# A nanobody against a spider DUF4817 domain

## What is the target, and where is it held?

The target is a DUF4817 domain-containing protein from the spider Trichonephila clavipes; the stretch used here may be only one domain of it. DUF marks a domain of unknown function.

Target sequence: MAEYTNADKADMILAYGATDCNGRAAQRLYAERHPIRRTPAHTMFARLHQQLCETGSFRRQHVIEIGRHVPN

The binder is a nanobody, a single antibody domain that grips mainly with three loops, CDR1 to CDR3. Residues are numbered sequentially along each chain.

Starting binder: QVQLVESGGGLVQAGGSLRLSCAASGSDSSYKVMGWYRQAPGKQRELVAAIISGSLILYADSVKGRFTLSRDNAKNTVYLQMNSLKPEDTAVYYCNVDNLIRYWGQGTQVTVSS

Structure prediction before any mutation:
């Protein structure tokens, strides 16, 4: 199963920035720019932006999960 | 209408440094996203670095720690400081402005020899 790649997440953040940090507008712009890709929920754009601001990374903090959370 | 003027590319030995600059001009004075992409022969254009909403900076994993993006808001100019260059960094580097309409520079060649 494909998770979003870091390249996909970067494109999501770029769409979020281009739409003045508007999640619904970013979702529509992302889908328009990348029609073949799976478009995330509009709330993911704000979450990725917040995660990048807090950590400088797209990764979750993972020490306790040792590589992944339990289910898909 | 936005015009982008790129400079700073060239030939450099591995381990060396280059500084790219891109000045944006035109009737649009507010740019939501500014940054750099690159494209090596036979490859797709890929993000290198972008400054988002004027303050947040996103880097490709392959350049993080080696490249630094900065912006001079008074001049609408972004700079890409490229240190510790590798042959893999060889590409045409394109300045990008995204204000819902994407604008691209003509590109500047960066060649890193071993």
């Amino acid at each position: 199963m494909a998770e979003y790649t870091n390249a996909d997440k970067a494109d999501m953040i770029l769409a979020y920035g281009a739409t003045d940090c508007n999640g619904r507008a970013a979702q529509r712009l992302y889908a328009e720019r990348h029609p073949i890709r799976r478009t995330p929920a509009h709330t993911m754009f704000a979450r990725l932006h917040q995660q990048l601001c807090e950590t400088g990374s797209f990764r979750r903090q993972h020490v306790i999960e040792i590589g992944r959370h339990v289910p898909n | 209408q936005v015009q982008l003027v790129e400079s700073g590319g060239g030939l450099v030995q591995a381990g060396g440094s280059l500084r790219l600059s891109c000045a944006a001009s035109g009737s649009d004075s507010s740019y939501k996203v500014m940054g750099w992409y690159r494209q090596a022969p036979g490859k797709q254009r890929e993000l290198v670095a972008a400054i988002i909403s004027g303050s947040l900076i996103l880097y490709a994993d392959s350049v993080k720690g080696r490249f630094t993006l900065s912006r001079d808001n008074a001049k609408n100019t972004v700079y890409l400081q490229m240190n510790s260059l590798k042959p893999e960094d060889t590409a045409v580097y394109y300045c990008n402005v995204d204000n819902l309409i994407r604008y691209w520079g003509q590109g500047t060649q960066v060649t890193v020899s071993s």

The starting site is largely helical and has two characters. Target residues Ala10, Ile13, Leu14 and Leu52 offer a greasy surface, met by binder residues Leu47, Ile52, Leu56 and Leu58. Elsewhere there is charge: binder Lys32 pairs with target Asp20, and binder Asp98 pairs with target Arg33. Binder Arg102 also lies near Arg33, like charge beside like.

Every structure here is computed, and every shift in binding is a prediction, not a measurement.

## Ala50 to Met with Arg102 to Glu

How does the variant carrying both mutations fare against the target, compared with the starting design?

Prediction: It fares far worse. Ala50, in CDR2, only grazes target Leu14, while Arg102, in CDR3, lies against target Arg33. With both changed, the model finds no pose it can trust. Glu should suit Arg33 by charge, so charge alone does not explain the result, and the two mutations cannot be separated. The starting design remains the best.

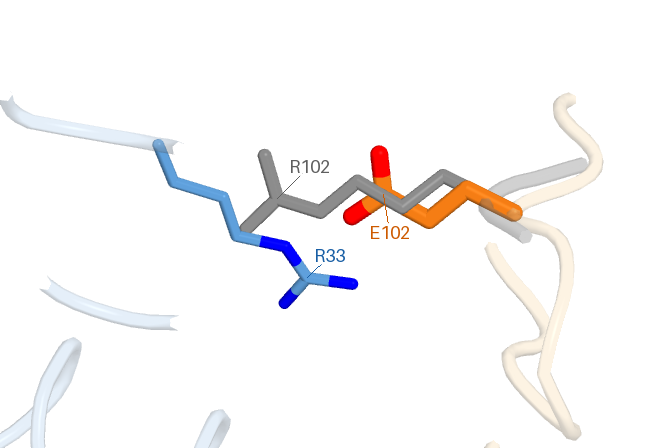
Arg102 to Glu on the earlier pose, with the old side chain gray, the new one orange and target Arg33 blue. These views use one predicted model apiece and draw its polar contacts as dashes; the description keeps to bonds found in a majority of the models.

## Ile52 to Asp

Does Ile52 to Asp strengthen how the binder holds onto the target?

Prediction: No, binding gets much weaker. Ile52, in CDR2, rests against target Ile13 and Leu14. With Asp there, no reliable pose emerges. The likely reason is that a charged side chain is a poor partner for two greasy ones. The mutation is dropped.

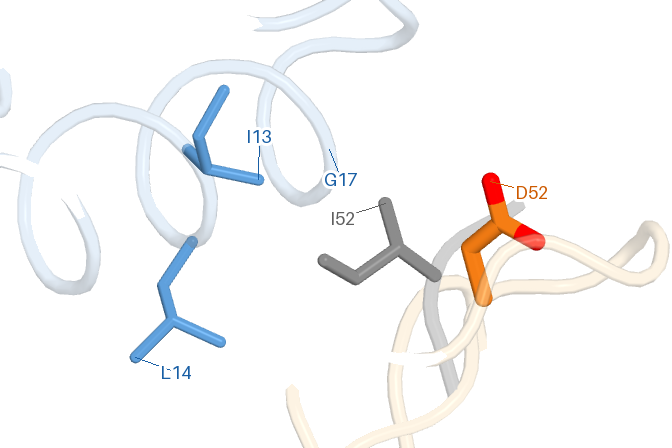
Ile52 to Asp on the earlier pose, with target Ile13, Leu14 and Gly17.

## Ser53 to Arg

What is the expected affinity change for Ser53 to Arg?

Prediction: None to speak of. Ser53, in CDR2, has no lasting contact with the target. Arg53 forms a salt bridge with target Asp20, but neighboring Ile52 loses its touch on target Leu14. Perhaps the gain and the loss offset each other. The best design so far does not change.

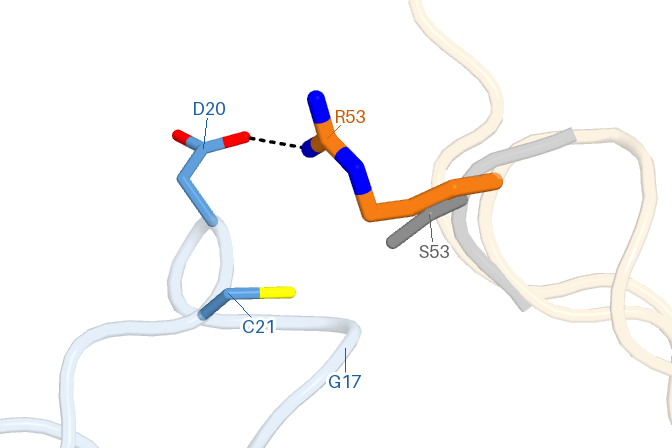
Ser53 to Arg, with target Gly17, Asp20 and Cys21.

## Ile52 to Asn with Leu56 to Glu

If Ile52 to Asn and Leu56 to Glu were adopted together, would they be worth keeping for binding?

Prediction: No, binding declines sharply with them. Both residues are in CDR2. Ile52 meets target Ile13 and Leu14; Leu56 meets target His49, Leu52 and Cys53. The altered pair leaves no dependable pose. Placing polar and charged groups on a mostly greasy surface probably hurts, though the share of each mutation is unknown. Neither is carried forward.

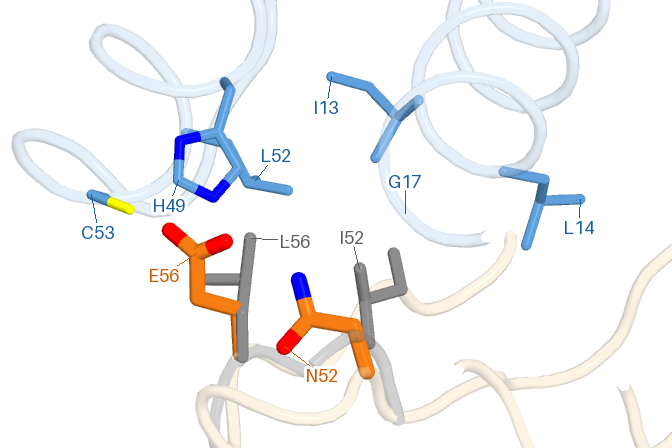
Ile52 to Asn and Leu56 to Glu on the earlier pose, with target Ile13, Leu14, Gly17, His49, Leu52 and Cys53.

## Asp98 to Leu

How does the Asp98 to Leu variant fare against the target, compared with the best design so far?

Prediction: It fares far worse. Asp98, in CDR3, touches target Ala18 and forms a salt bridge with target Arg33. Leu98 yields no trustworthy pose. Leu has no charge to offer Arg33, which plausibly accounts for the loss. The starting design still leads.

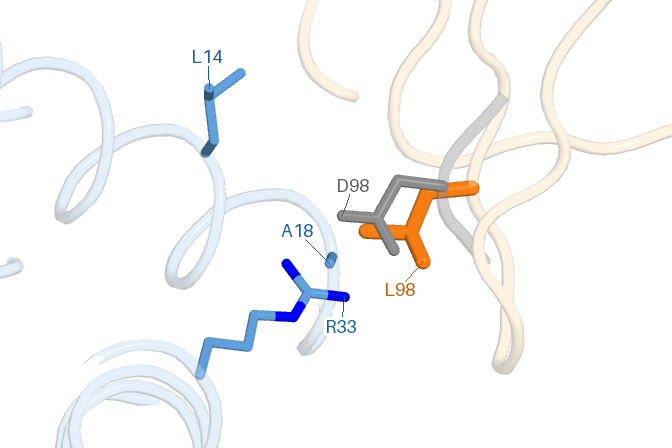
Asp98 to Leu on the earlier pose, with target Leu14, Ala18 and Arg33.

## Tyr31 to Phe with Ile52 to Val

Do Tyr31 to Phe and Ile52 to Val together strengthen the binder's hold?

Prediction: No, binding stays roughly where it was. Tyr31, in CDR1, has no steady contact with the target, and neither does Phe31. At position 52, the smaller Val keeps target Ile13 but gives up Leu14, and the pose shifts. The contacts do not show whether one mutation masks the other. Neither is kept.

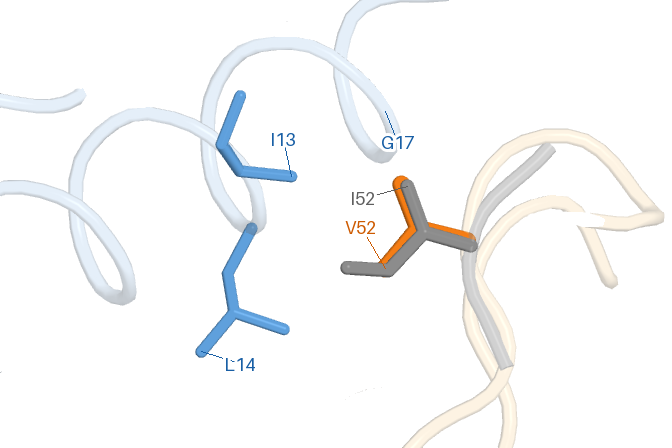
Ile52 to Val, with the old binder laid onto the new pose and target Ile13, Leu14 and Gly17.

## Ser53 to Gln with Arg102 to Gln

What is the expected affinity change when Ser53 and Arg102 both become Gln?

Prediction: An increase. Ser53 has no steady contact, whereas the Gln53 side chain hydrogen-bonds to the backbone of target Gly17 and to target Asp20. Gln102 still lies against target Arg33, now without the like charge. Either change could help, but this round does not divide the credit. Both mutations are carried forward in a new best design.

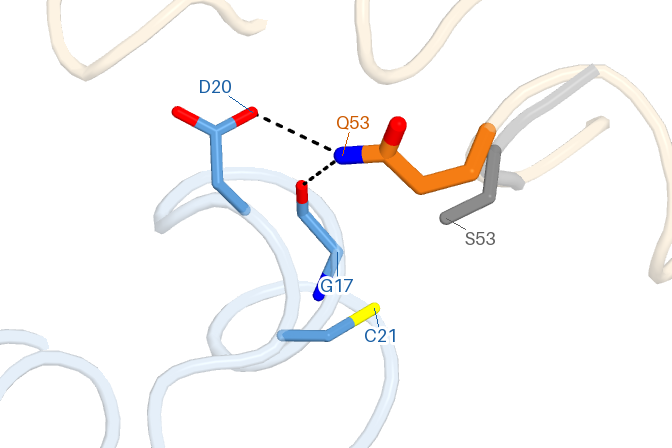
Ser53 to Gln, with the old binder laid onto the new pose and target Gly17, Asp20 and Cys21.

## Ile52 to Val

If Ile52 to Val were adopted on its own in this new background, would it be worth keeping for binding?

Prediction: Yes, binding improves with it. Val52 still touches target Ile13 but loses Leu14, and the pose shifts. Fewer contacts do not explain a gain. The same mutation made no clear difference earlier alongside Tyr31 to Phe, when positions 53 and 102 were also different, so its value may depend on its surroundings. Val52 joins the best design so far.

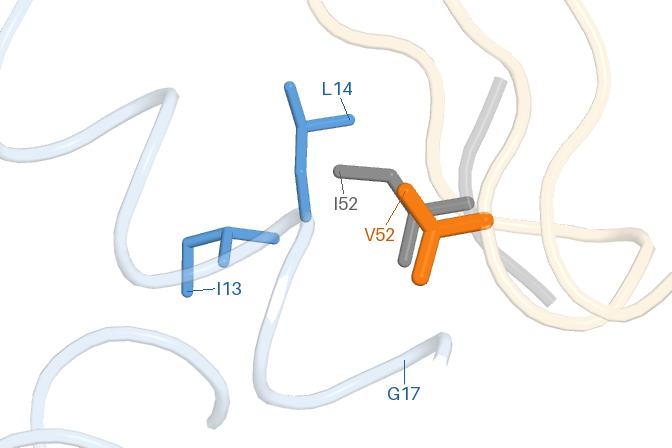
Ile52 to Val, with target Ile13, Leu14 and Gly17.

## Gln53 to Met

How does the Gln53 to Met variant fare against the target, compared with the best design so far?

Prediction: It fares worse. Gln53 hydrogen-bonds to target Asp20 and to the backbone of target Gly17, which it also touches. Met53 keeps contact with Gly17 and adds target Cys21, but loses both hydrogen bonds. Met's side chain cannot readily replace those polar links, a likely reason for the drop. Gln53 stays.

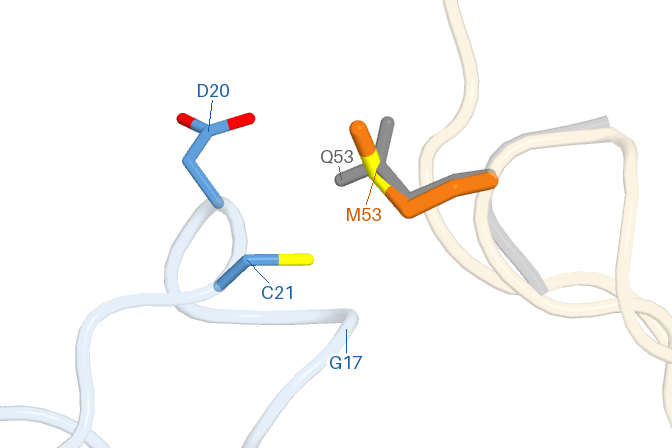
Gln53 to Met, with the old binder laid onto the new pose and target Gly17, Asp20 and Cys21.

## Asp98 to Trp

Does Asp98 to Trp strengthen how the binder holds onto the target?

Prediction: No, binding gets much weaker. Asp98 holds target Arg33 through a salt bridge; with Trp98 the model no longer settles on a convincing pose. As with Leu, the negative charge is gone, and Trp is also far bulkier. Asp98 is retained.

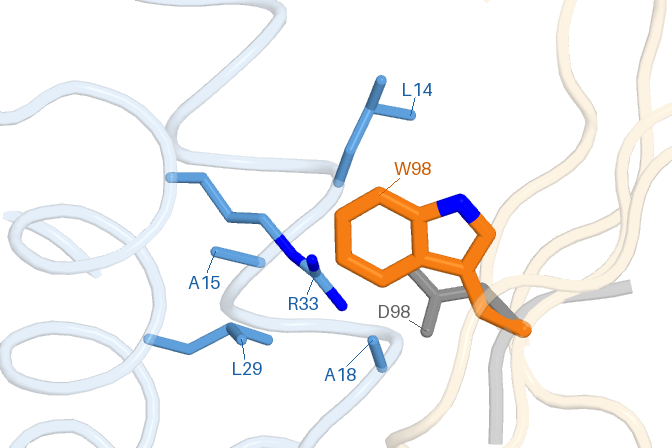
Asp98 to Trp, with target Leu14, Ala15, Ala18, Leu29 and Arg33.

## Asp98 to Asn

What is the expected affinity change for Asp98 to Asn?

Prediction: A decrease, though not as large as with Leu or Trp. Asn98 is close to Asp in size but uncharged, so a hydrogen bond to target Arg33 replaces the salt bridge. The pose shifts, and binder Val33 and Leu100 both lose contact with target Ala18. Losing the charge probably matters here. The best design so far keeps Asp98.

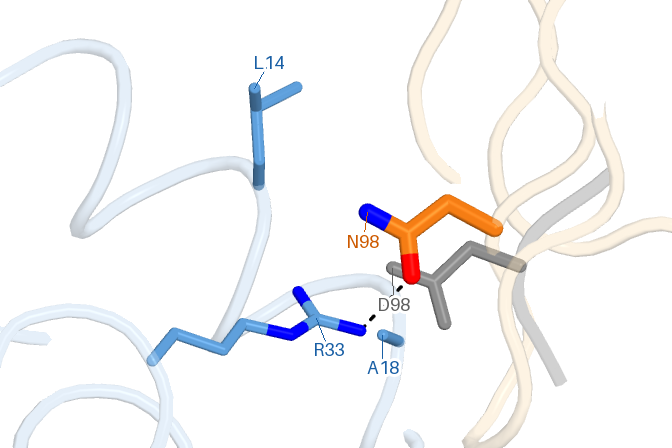
Asp98 to Asn, with target Leu14, Ala18 and Arg33.

## Gln53 to Gly

If Gln53 to Gly were adopted, would it be worth keeping for binding?

Prediction: No, binding declines with it. Gly53 has no side chain to reach target Gly17 or Asp20, so the hydrogen bonds and the contact both vanish. Binder Asp98 gains a touch on target Ala18, but binder Asp61 now sits near target Glu65, like charge against like. The lost polar links are the simplest explanation. Gln53 stays again.

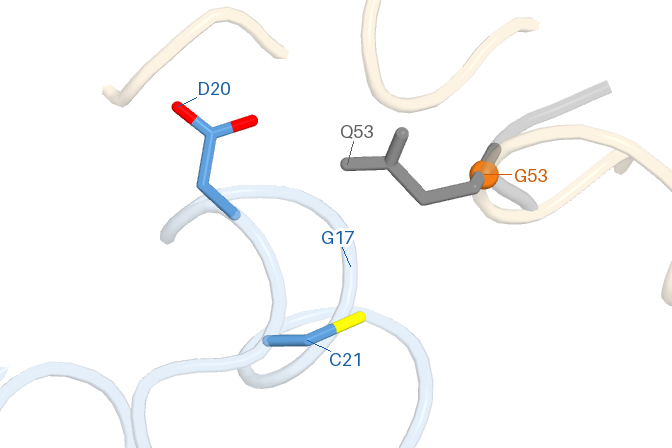
Gln53 to Gly, with target Gly17, Asp20 and Cys21.

## Leu56 to Phe with Leu100 to Trp

How does the variant with Leu56 to Phe and Leu100 to Trp fare against the target, compared with the best design so far?

Prediction: It fares worse. Phe56 touches target Ile13, His49 and Leu52, where Leu56 met Leu52 and Cys53. In CDR3, Leu100 rests against target Ala18 and Thr19. Trp100 keeps Thr19 and reaches Ala25 and Leu29, while its backbone hydrogen-bonds to the backbone of Ala18 and to Arg33. The pose shifts. These added contacts do not explain the loss, and neither mutation can be blamed alone. Both are set aside.

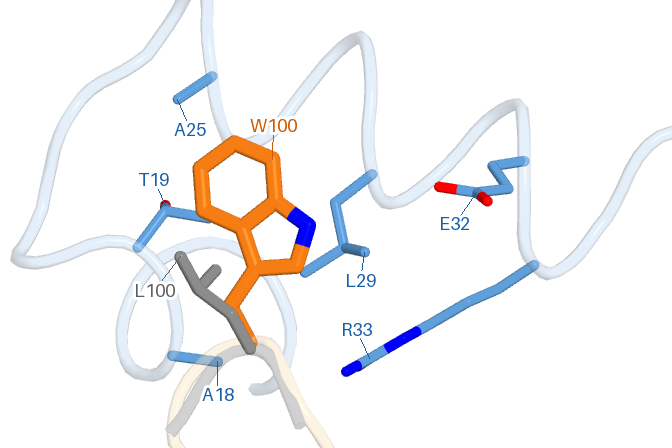
Leu100 to Trp, with target Ala18, Thr19, Ala25, Leu29, Glu32 and Arg33.

## Lys32 to Val

Does Lys32 to Val strengthen how the binder holds onto the target?

Prediction: No, binding gets much weaker. Lys32, in CDR1, touches target Ala18 and pairs with target Asp20. Val32 keeps only Ala18. New touches from binder Gln53 to target Cys21 and from binder Asp98 to Ala18 do not make up for it. The missing positive charge opposite Asp20 is the likely cause. Lys32 is kept.

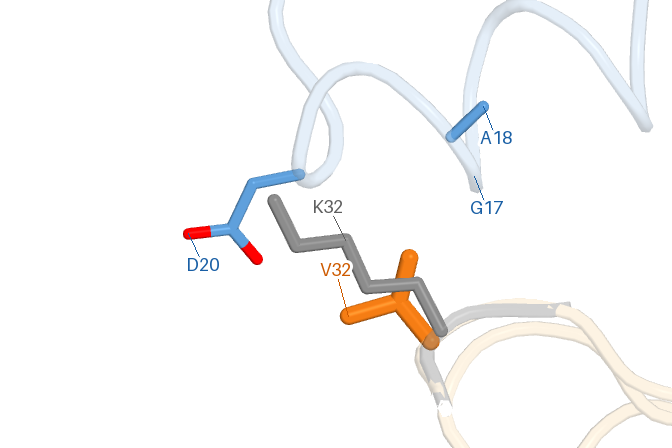
Lys32 to Val, with target Gly17, Ala18 and Asp20.

## Val52 to Tyr with Leu58 to Ile

What is the expected affinity change when Val52 becomes Tyr and Leu58 becomes Ile?

Prediction: A large decrease. Val52 touches only target Ile13; Tyr52 adds Gly17, His49 and Leu52, with a hydrogen bond to His49. Ile58 keeps target Ala10 and Ile13 but trades Leu14 for Leu52 and Phe58. Meanwhile the pose shifts, and Gln53 loses its hydrogen bonds to Gly17 and Asp20. That loss may outweigh the new contacts, but the two mutations remain entangled. Neither is kept.

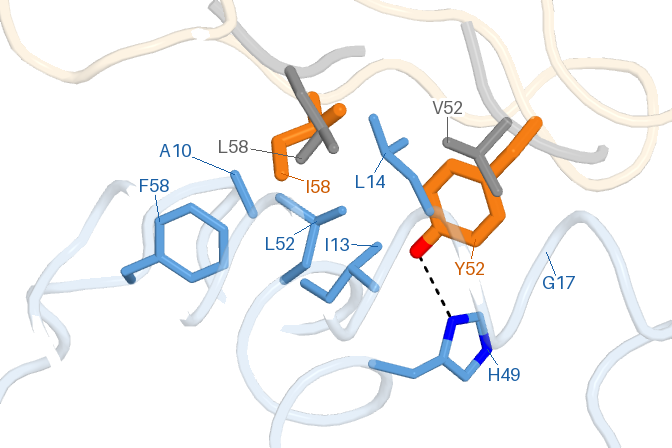
Val52 to Tyr and Leu58 to Ile, with target Ala10, Ile13, Leu14, Gly17, His49, Leu52 and Phe58.

## Leu100 to Asp

If Leu100 to Asp were adopted, would it be worth keeping for binding?

Prediction: Yes, binding improves with it. Leu100 touches target Ala18 and Thr19. Asp100 forms a salt bridge with target Arg28 and touches Leu29, while its backbone hydrogen-bonds to the backbone of Ala18 and to Arg33. Trp100 made the same backbone bonds in a losing pair, so the new negative charge beside Arg28 is the likelier source of the gain. Asp100 is carried forward.

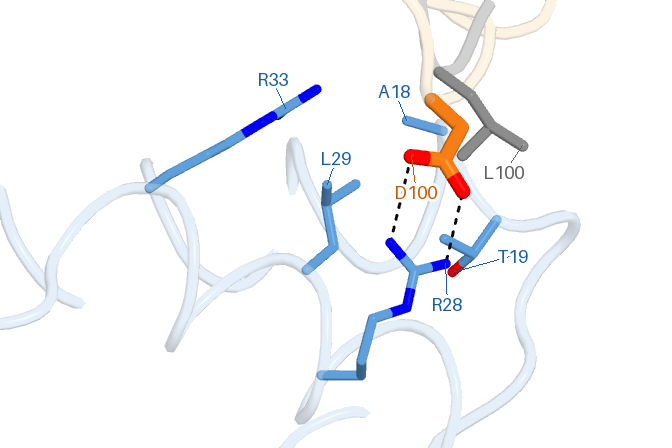
Leu100 to Asp, with target Ala18, Thr19, Arg28, Leu29 and Arg33.

## Leu58 to Trp

How does the Leu58 to Trp variant fare against the target, compared with the best design so far?

Prediction: It fares worse. Leu58, in CDR2, sits against target Ala10, Ile13 and Leu14. Trp58 keeps Ala10 but exchanges the other two for Leu52 and Phe58, and the pose shifts. Trp is greasy too, so its bulk is the more probable problem. Leu58 remains.

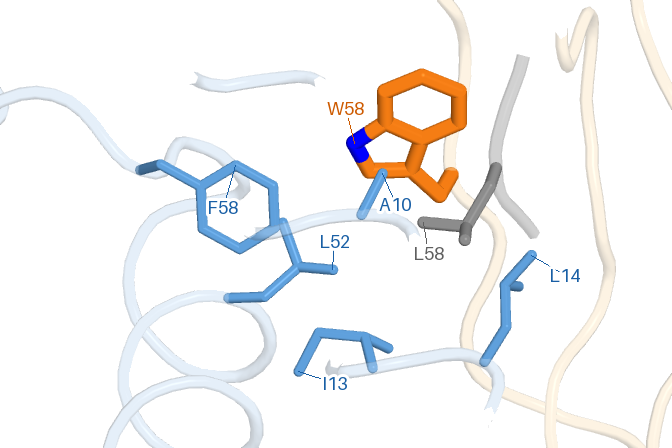
Leu58 to Trp, with target Ala10, Ile13, Leu14, Leu52 and Phe58.

## Lys32 to His with Leu56 to Arg

Do Lys32 to His and Leu56 to Arg together strengthen the binder's hold?

Prediction: No, binding gets much weaker. Lys32 pairs with target Asp20, and Leu56 rests against target Leu52. With both replaced, no credible pose remains. His is usually less positively charged than Lys, and Arg puts a charge against greasy Leu52; either could contribute, and the round cannot say which dominates. The best design so far stands.

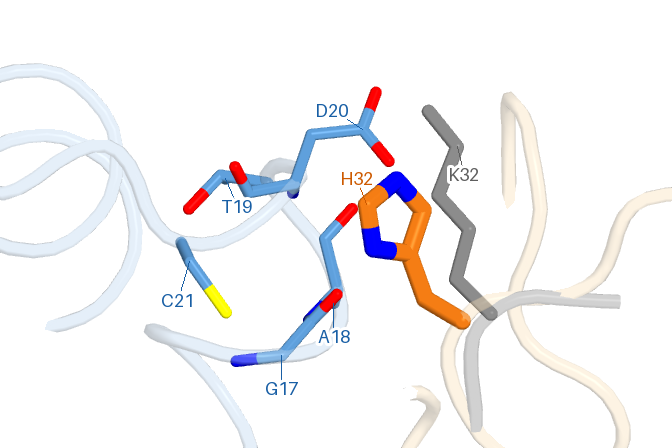
Lys32 to His on the earlier pose, with target Gly17, Ala18, Thr19, Asp20 and Cys21.

## Which design finishes best?

The overall best carries Ile52 to Val, Ser53 to Gln, Leu100 to Asp and Arg102 to Gln. It is predicted to bind far better than the starting design, though whether it truly binds is unknown.

Final binder: QVQLVESGGGLVQAGGSLRLSCAASGSDSSYKVMGWYRQAPGKQRELVAAIVQGSLILYADSVKGRFTLSRDNAKNTVYLQMNSLKPEDTAVYYCNVDNDIQYWGQGTQVTVSS

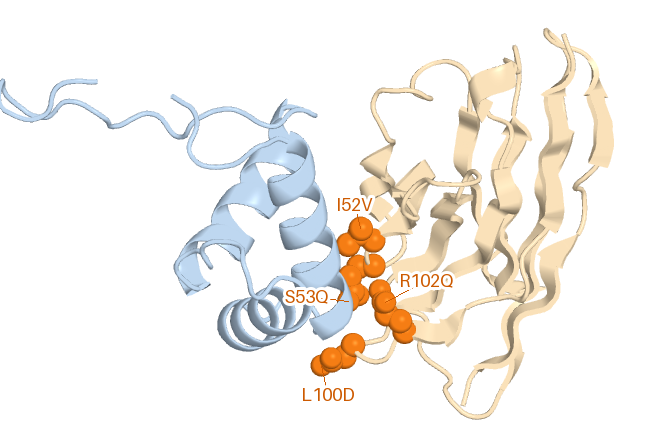
The whole final complex, with the target pale blue, the binder pale orange and the side chains that differ from the start as orange spheres.

## What does this target want from a binder?

The predictions favor matching charge with opposite charge. Target Asp20 wants a positive partner, and Lys32 serves it; Val there costs a great deal, and His fails alongside another mutation. Target Arg33 wants the negative charge of Asp98: Asn is worse, Leu and Trp far worse. Asp100 adds a second acid, paired with target Arg28.

At position 53, a polar side chain that reaches both Gly17 and Asp20 looks best. Met and Gly each fall short of Gln, while Arg gave no clear gain over Ser in the starting design.

The greasy surface around Ile13, Leu14 and Leu52 favors modest greasy side chains. Leu58 outperforms Trp, and Leu56 is best left alone, though its replacements were only tried in pairs. At position 52, Asp is strongly disfavored and Val helps in the right background, for reasons the contacts do not reveal.

Some questions stay open. Gln102 arrived together with Gln53, and Glu102 failed together with Met50, so neither position 102 nor position 50 has a clear rule. More contacts are not always better, either: some variants gained several and were still predicted to bind less well. What to avoid, then, is charge on the greasy surface, bulk at position 58, and any change that gives up the pairings with Asp20 and Arg33.